A phenylalanine on a loop, set among aliphatic and basic side chains on nearby strands, marks this site on translation initiation factor IF-3 from Orientia. The site continues along a lysine-rich helix, and the binder facing it was a helical miniprotein of 74 residues. All structures and binding outcomes here were computed, and none was measured.

Target sequence: MRSFISTNKSSGYLKVNGEIKAKQVRLIDESGNMIGITSLSEAISKAEMAGLDLVEFSQSDLPLCKILDYSKYKYEIKKKAQQAKKKQTKVTVKEIKLRPNIADGDLAIKIKSIKQFLSKNNKVNISVIFKGREIVHAEFGKQILDNIIDVCQVEGKIDSPPKMQGQVITMTMSPNIIKT

Starting binder, the initial running best: SREYEAMYRAMESLDPDLAEQAAAIVEEMLPESFASGRWTEMELAEANHIMQVMAEEKYGEEGRQEFLRRLAAQ

Predicted structure:
């Protein structure tokens, strides 16, 4: 029952106590002092006597381990990482507006702008706005958006697919996290 | 330290803003290393873990793995 025991967690969790498989470790005690090479059982015993956990920080044949309150450590790291993530979610959403009859040269300029916004980790909300009888040719708007999706594949991906709302077709693209 | 600078460059190549935030968190948690410029192996392991968590929180496991790939390429 691996899924029963394994939580839906990232592989970024550190091994603690009985999860550590090495026979010997390089131990740092709860005061930050390097104790040195210590058997796993003795290191766990020292952590238990302090009312703390033995945590494996390196994954070598002779892992570097530290005695600390792992629940508190995890909470502080995760809290700080989540606060940084929230600051990152202040990425502005850039708006790009198009007409269905946009000329090829003007479209190329808009595409360049979209690529630049995506490369700077902005989301892009792309709207094709039909005025008057232009709505009769709604297929031209869809074709423009499909072209944008295709040519911007390196920089971004669809976040929200094209959707008609009244006389506007709107889609959203998000930046790709891995750019070479 | 060469090792810490490699971590910073790996993260910076992935996301420059995230790299600055990670460095600030590492400095907050490991202030002696920044002040002295001398890094113990334990402090480097802690910094590596902090940066992995930062990459994972923003980009998931894919981001964590990409940070590690870029670090290994240093």
């Amino acid at each position: 029952m691996r899924s029963f025991i394994s939580t839906n967690k990232s592989s970024g969790y550190l091994k603690v106590n009985g999860e550590i498989k090495a026979k010997q470790v390089r131990l740092i005690d709860e005061s930050g002092n390097m104790i040195g090479i210590t058997s796993l059982s003795e290191a766990i015993s020292k952590a238990e006597m302090a009312g703390l956990d033995l945590v494996e920080f390196s994954q070598s044949d002779l892992p570097l381990c530290k005695i600390l309150d792992y629940s508190k450590y995890k909470y502080e790291i995760k809290k700080k990482a989540q606060q940084a993530k929230k600051k990152q979610t202040k990425v502005t959403v850039k708006e790009i507006k198009l007409r269905p009859n946009i000329a090829d040269g003007d479209l190329a300029i808009k595409i360049k702008s979209i690529k630049q916004f995506l490369s700077k980790n902005n989301k892009v909300n792309i709207s094709v706005i039909f005025k008057g009888r232009e709505i009769v040719h709604a297929e031209f708007g869809k074709q423009i958006l499909d072209n944008i999706i295709d040519v911007c594949q390196v920089e971004g991906k669809i976040d929200s697919p094209p959707k008609m709302q009244g006389q506007v077709i709107t889609m959203t693209m998000s930046p790709n996290i891995i750019k070479t | 330290s060469r090792e810490y600078e490699a971590m910073y460059r790996a993260m910076e190549s992935l996301d420059p803003d995230l790299a600055e935030q990670a460095a600030a968190i590492v400095e907050e948690m490991l202030p002696e290393s920044f002040a002295s410029g001398r890094w113990t192996e334990m402090e480097l392991a802690e910094a590596n873990h902090i940066m992995q968590v930062m990459a994972e929180e923003k980009y998931g496991e894919e981001g964590r793995q990409e940070f590690l790939r870029r670090l290994a390429a240093q």

## Candidate 1

Changing binder glutamate 46 to aspartate and glutamate 56 to aspartate sent computed binding sharply down. Glu46 had rested on target Phe57 and formed a salt bridge with Lys66, while Glu56 had hydrogen-bonded to target Ser10. With both shortened, the binder could not be placed reliably.

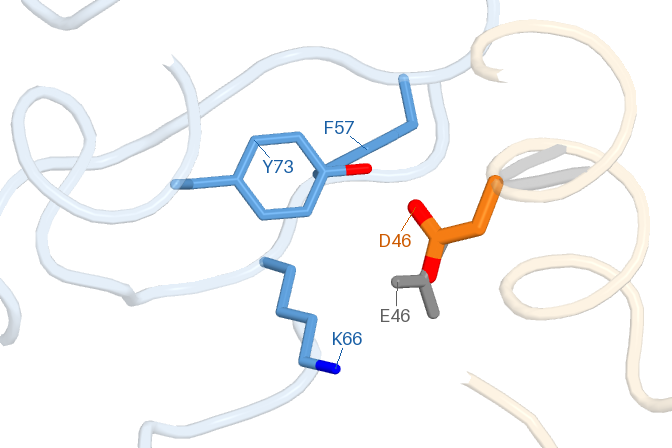
Glutamate 46 (gray) to aspartate (orange), overlaid on the earlier pose, with target Phe57, Lys66 and Tyr73 in blue. Only one of the repeated predictions is pictured each time, with dashes for its possible hydrogen bonds; the text goes by what most predictions agree on, which may be fewer bonds.

## Candidate 2

Glutamate 56 to tyrosine left the modelled interaction about as strong. The ring lay against target Ser11 and the hydrogen bond to Ser10 disappeared, suggesting that this bond was dispensable.

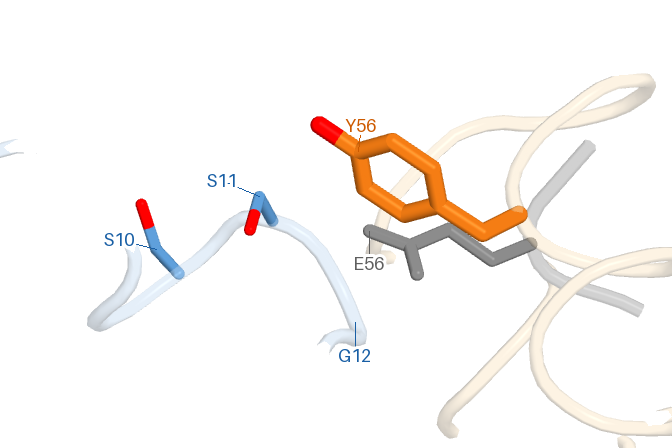
Glutamate 56 to tyrosine, beside target Ser10, Ser11 and Gly12.

## Candidate 3

With glutamate 28 to glutamine and glutamate 56 to tryptophan, computed binding held steady. A hydrogen bond from Gln28 replaced the salt bridge to target Lys80, and Trp56, like the tyrosine, leaned on target Ser11.

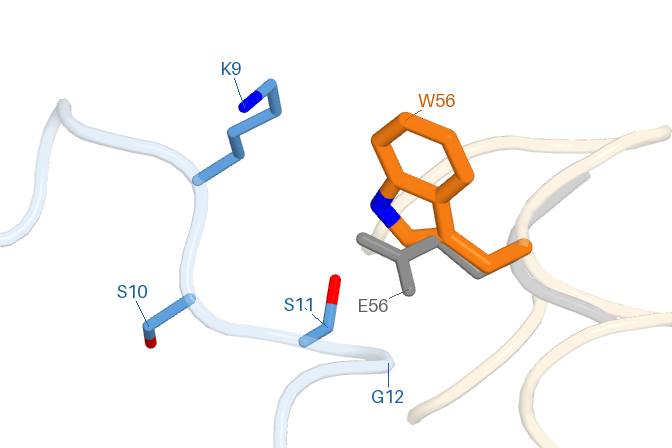
Glutamate 56 to tryptophan, near target Lys9 through Gly12.

## Candidate 4

Glutamate 46 to aspartate alone brought a large predicted loss. Again no dependable placement emerged, so this change was enough to account for candidate 1. Aspartate keeps the charge but is one methylene shorter, probably too short to reach target Lys66 while covering Phe57.

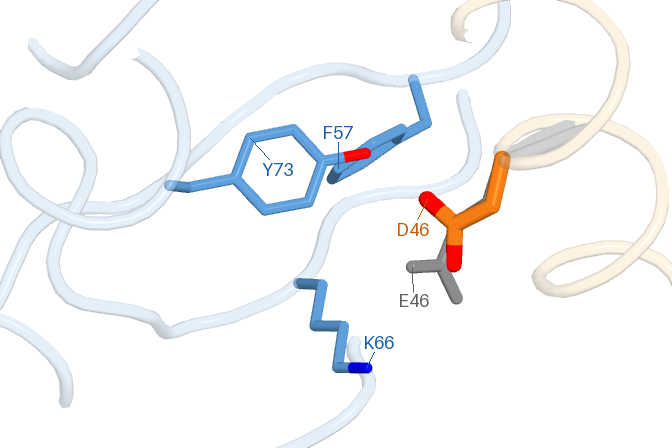
Glutamate 46 to aspartate, overlaid on the earlier pose by target Phe57, Lys66 and Tyr73.

## Candidate 5

Glutamate 57 to aspartate made little predicted difference. A backbone hydrogen bond with target Lys85 gave way to a glancing contact with Lys78. The binder shifted, and its Asp17 and His49 gained hydrogen bonds to target Gln88 and Tyr70 respectively, perhaps compensating.

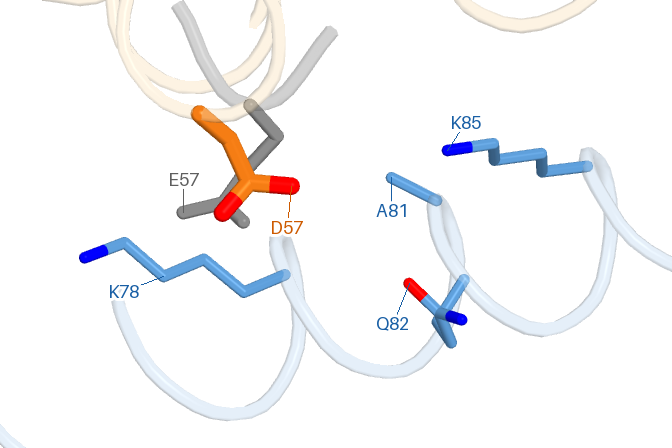
Glutamate 57 to aspartate, with target Lys78, Ala81 and Lys85.

## Candidate 6

On changing alanine 45 to leucine, the modelled interface improved. Alanine, on binder helix 4, had reached only target Phe57, whereas leucine also met Ser58 and Leu64. The larger nonpolar side chain likely filled spare room beside the ring. This candidate became the running best.

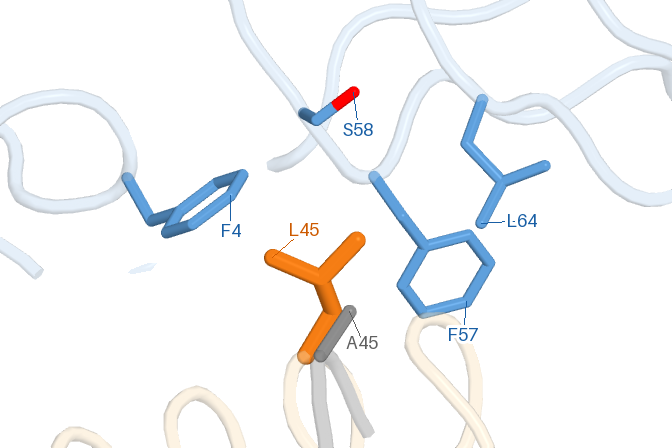
Alanine 45 to leucine, among target Phe57, Ser58 and Leu64.

## Candidate 7

Glutamate 3 to arginine with glutamine 65 to asparagine left computed binding level. Position 3 had no lasting target contact in either form, and Asn65 gave up only a marginal one with target Thr7.

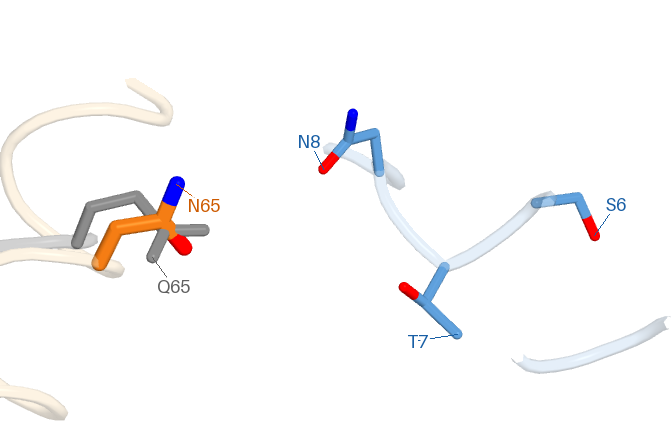
Glutamine 65 to asparagine, near target Ser6, Thr7 and Asn8.

## Candidate 8

The candidate with glutamine 21 to valine was predicted to bind about equally well. Glutamine had lain against target Ala84 and Gln88, which valine only grazed. The binder moved, shedding some contacts but bringing its Ile25 onto target Ala81.

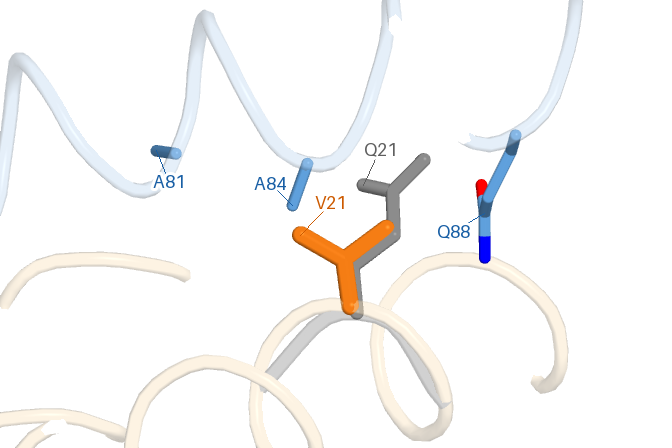
Glutamine 21 to valine by target Ala81, Ala84 and Gln88, the old binder overlaid on the new pose.

## Candidate 9

Glutamate 46 to tyrosine weakened the modelled interaction. Tyrosine contacted target Phe57, Lys66 and Tyr73, but offered Lys66 a hydrogen bond in place of a salt bridge, and binder His49 lost target Gly12. Together with the aspartate result, this suggests that position 46 needs both charge and reach.

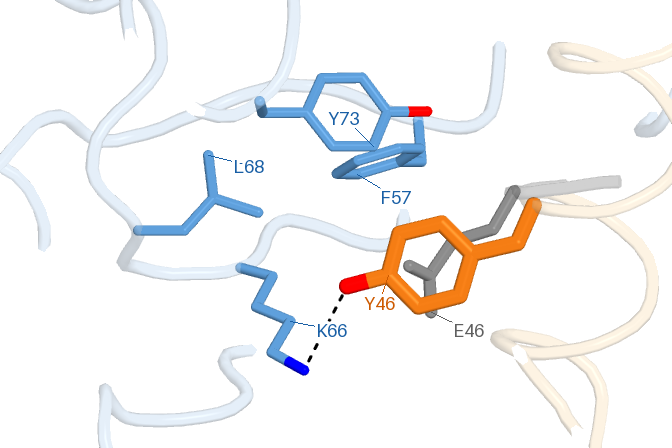
Glutamate 46 to tyrosine, among target Phe57, Lys66 and Tyr73.

## Candidate 10

After glutamate 41 to aspartate and methionine 42 to tyrosine, the modelled interface deteriorated severely, leaving no trustworthy pose. Glu41 had paired with target Arg26, and Met42 had nestled among target Ile28, Phe57, Leu64 and Lys66. The shorter acid, the bulky ring or both could have been responsible.

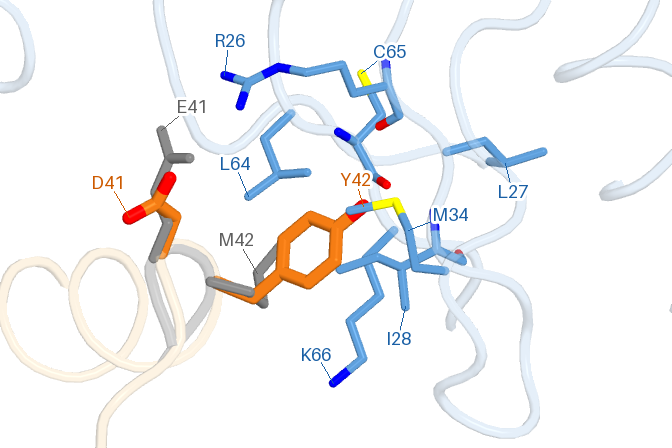
Glutamate 41 to aspartate and methionine 42 to tyrosine, overlaid on the earlier pose by target Arg26, Ile28, Leu64 and Lys66.

## Candidate 11

Glutamate 28 to proline lowered computed binding. The salt bridge to target Lys80 vanished, the pose shifted, and binder Met29 left target Ile77. Since glutamine had been tolerated here, distortion of helix 2 or losing Lys80 altogether seems a likelier cause than the missing charge.

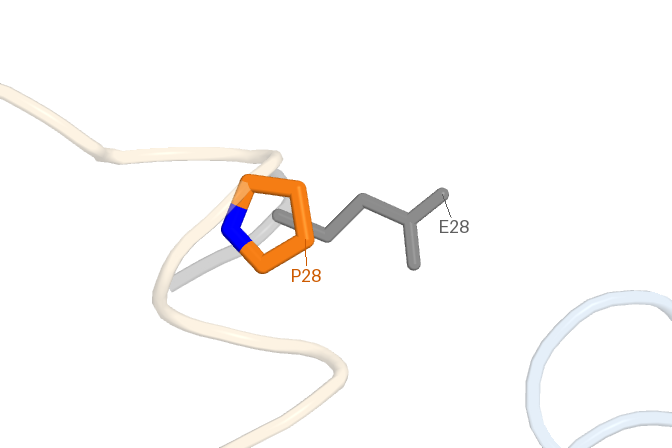
Glutamate 28 to proline, the old binder overlaid on the new pose, with no target residue near enough to draw.

## Candidate 12

With leucine 14 to lysine, the design was predicted to bind far worse. Leucine, on helix 1, had sat against target Ile177, while lysine merely brushed target Lys123, Asp159 and Ser160. The binder was displaced, its helix 2 losing contacts with target Lys80 and Ala84. A charge at this nonpolar position may have disturbed the interface or the binder's own packing.

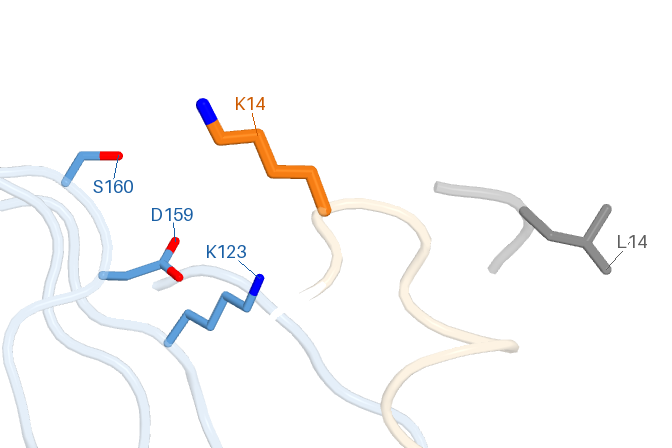
Leucine 14 to lysine near target Lys123, Asp159 and Ser160, the old binder overlaid on the new pose.

## Candidate 13

Methionine 42 to isoleucine with glutamate 62 to tryptophan gave no clear predicted gain or loss. Isoleucine kept methionine's target neighbours despite a shift in pose. Trp62 lost a salt bridge to target Lys157, apparently at little cost.

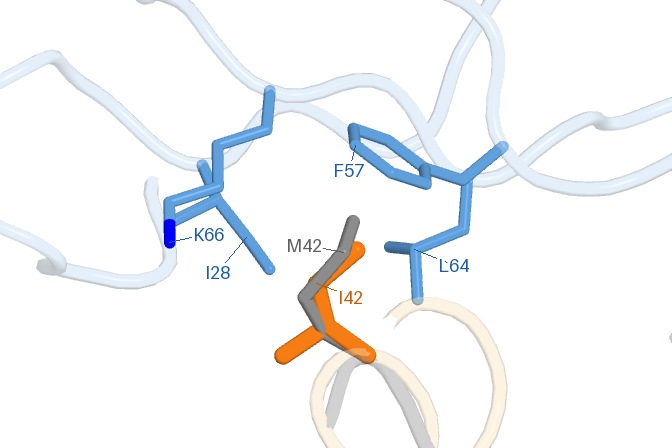
Methionine 42 to isoleucine among target Ile28, Phe57, Leu64 and Lys66, the old binder overlaid on the new pose.

## Candidate 14

Arginine 64 to alanine and glutamine 65 to histidine hardly altered computed binding. A hydrogen bond to the backbone of target Ser10 and a faint contact with Thr7 were lost, suggesting that this part of binder helix 5 contributed little.

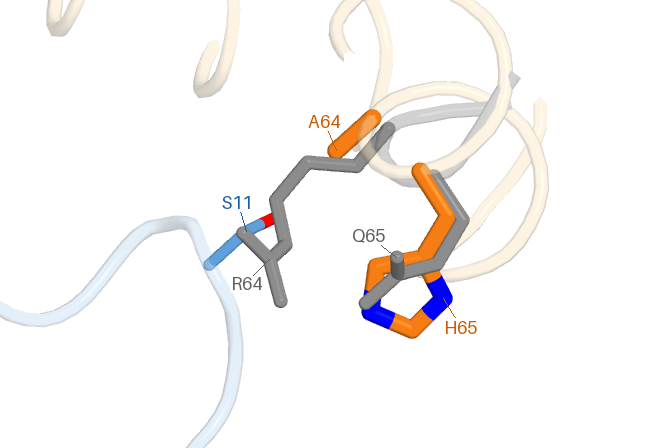
Arginine 64 to alanine and glutamine 65 to histidine near target Ser11, the old binder overlaid on the new pose.

## Candidate 15

Lysine 58 to glutamate produced a predicted gain. Lysine had rested against target Gln88, whereas glutamate formed a salt bridge with target Lys85. The binder resettled, adding a hydrogen bond from its Gln21 to target Gln88. An acid plausibly suits this lysine-rich helix better than another positive charge. Glu58 joined Leu45 in the running best.

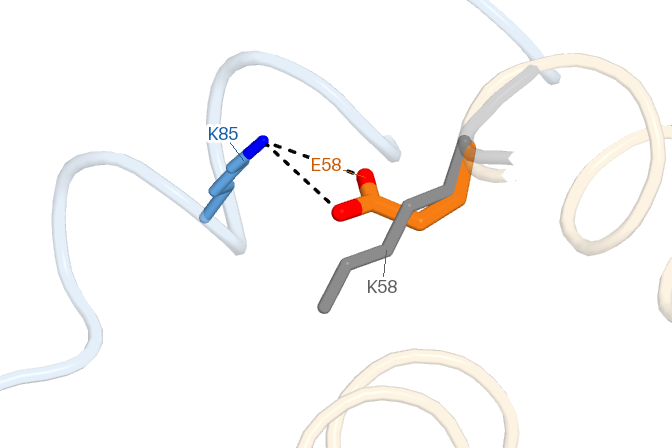
Lysine 58 to glutamate beside target Lys85, the old binder overlaid on the new pose.

## Candidate 16

When methionine 42 was changed to phenylalanine, the modelled interaction got weaker. The ring touched the same target residues, but binder Glu46 lost both target Phe57 and its salt bridge to Lys66. A rigid aromatic group may crowd that neighbour in a way that methionine and isoleucine do not.

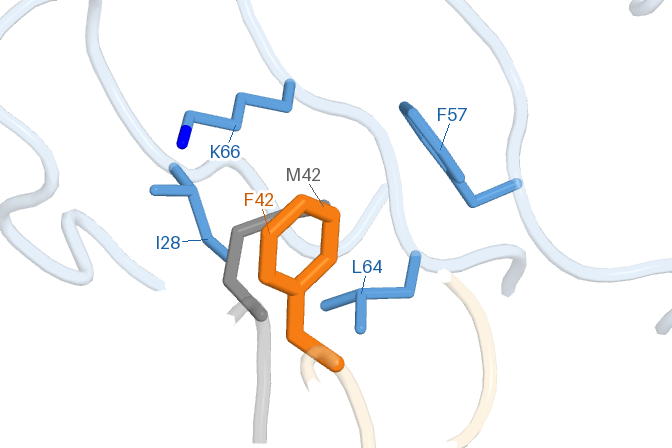
Methionine 42 to phenylalanine, among target Ile28, Phe57, Leu64 and Lys66.

## Candidate 17

Isoleucine 25 to valine together with methionine 54 to isoleucine raised computed binding. Val25 retained target Lys80 and Ala81, Ile54 retained Ala81, and both now reached target Ile77. In the shifted pose, binder Glu57 gained a salt bridge to target Lys78. Compact branched side chains may have let the helices fit more closely, though neither change was tried alone. Both entered the running best.

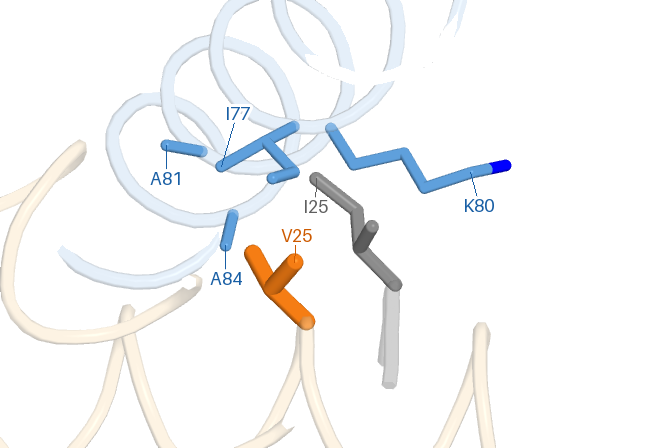
Isoleucine 25 to valine, facing target Ile77, Lys80, Ala81 and Ala84.

## Candidate 18

Aspartate 15 to glutamate with glutamate 56 to proline caused a steep predicted loss. Loop position 15 had no stable target contact either way. Pro56 lay against target Ser11, where glutamate had skimmed Gly12, but the binder moved, breaking its Glu57 salt bridge to target Lys78 and its Gln21 hydrogen bond to target Gln88. Because aromatics had been tolerated at 56, proline's disruption of helix 4 is the likeliest explanation, although it was not isolated.

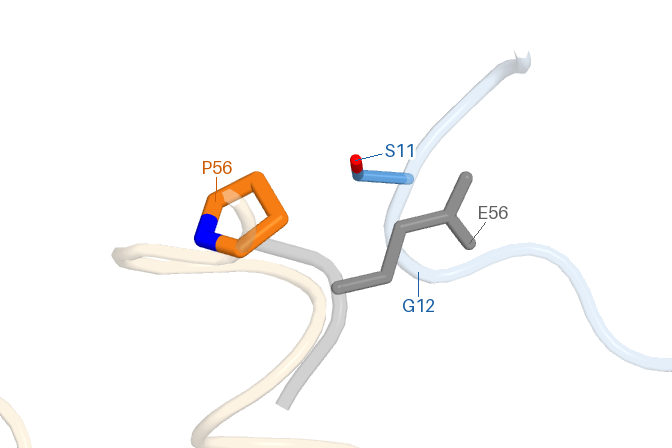
Glutamate 56 to proline, beside target Ser11 and Gly12.

## What the target wants

The best design overall was candidate 17, predicted to bind far better than the start. It carried isoleucine 25 to valine, alanine 45 to leucine, methionine 54 to isoleucine and lysine 58 to glutamate, and its interface was modelled with confidence.

Final binder: SREYEAMYRAMESLDPDLAEQAAAVVEEMLPESFASGRWTEMELLEANHIMQVIAEEEYGEEGRQEFLRRLAAQ

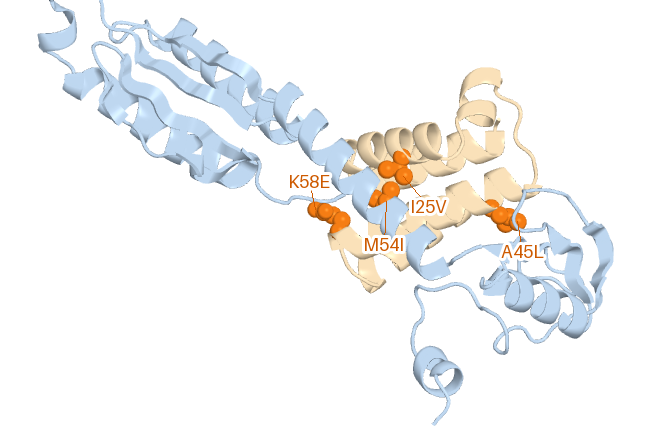
The whole final complex, with the target pale blue, the binder pale orange and side chains differing from the start as orange spheres.

The predictions favor an interface carried by binder helices 2 and 4. Around target Phe57 and Leu64, they favor leucine at binder position 45 and methionine or isoleucine at 42. Beside these, they call for glutamate at 46 to reach target Lys66. Glu41 facing target Arg26 is probably worth keeping too, though it was never changed alone.

Along the target helix, they favor Val25 and Ile54 together over target Ile77 and Ala81, bordered by acids facing the lysines, most clearly Glu58 opposite target Lys85. Binder positions 3, 21, 62, 64 and 65 tolerated the changes tried. The predictions argue against a shorter acid or a tyrosine at 46, aromatic rings at 42, lysine in place of Leu14, and proline within either contact helix.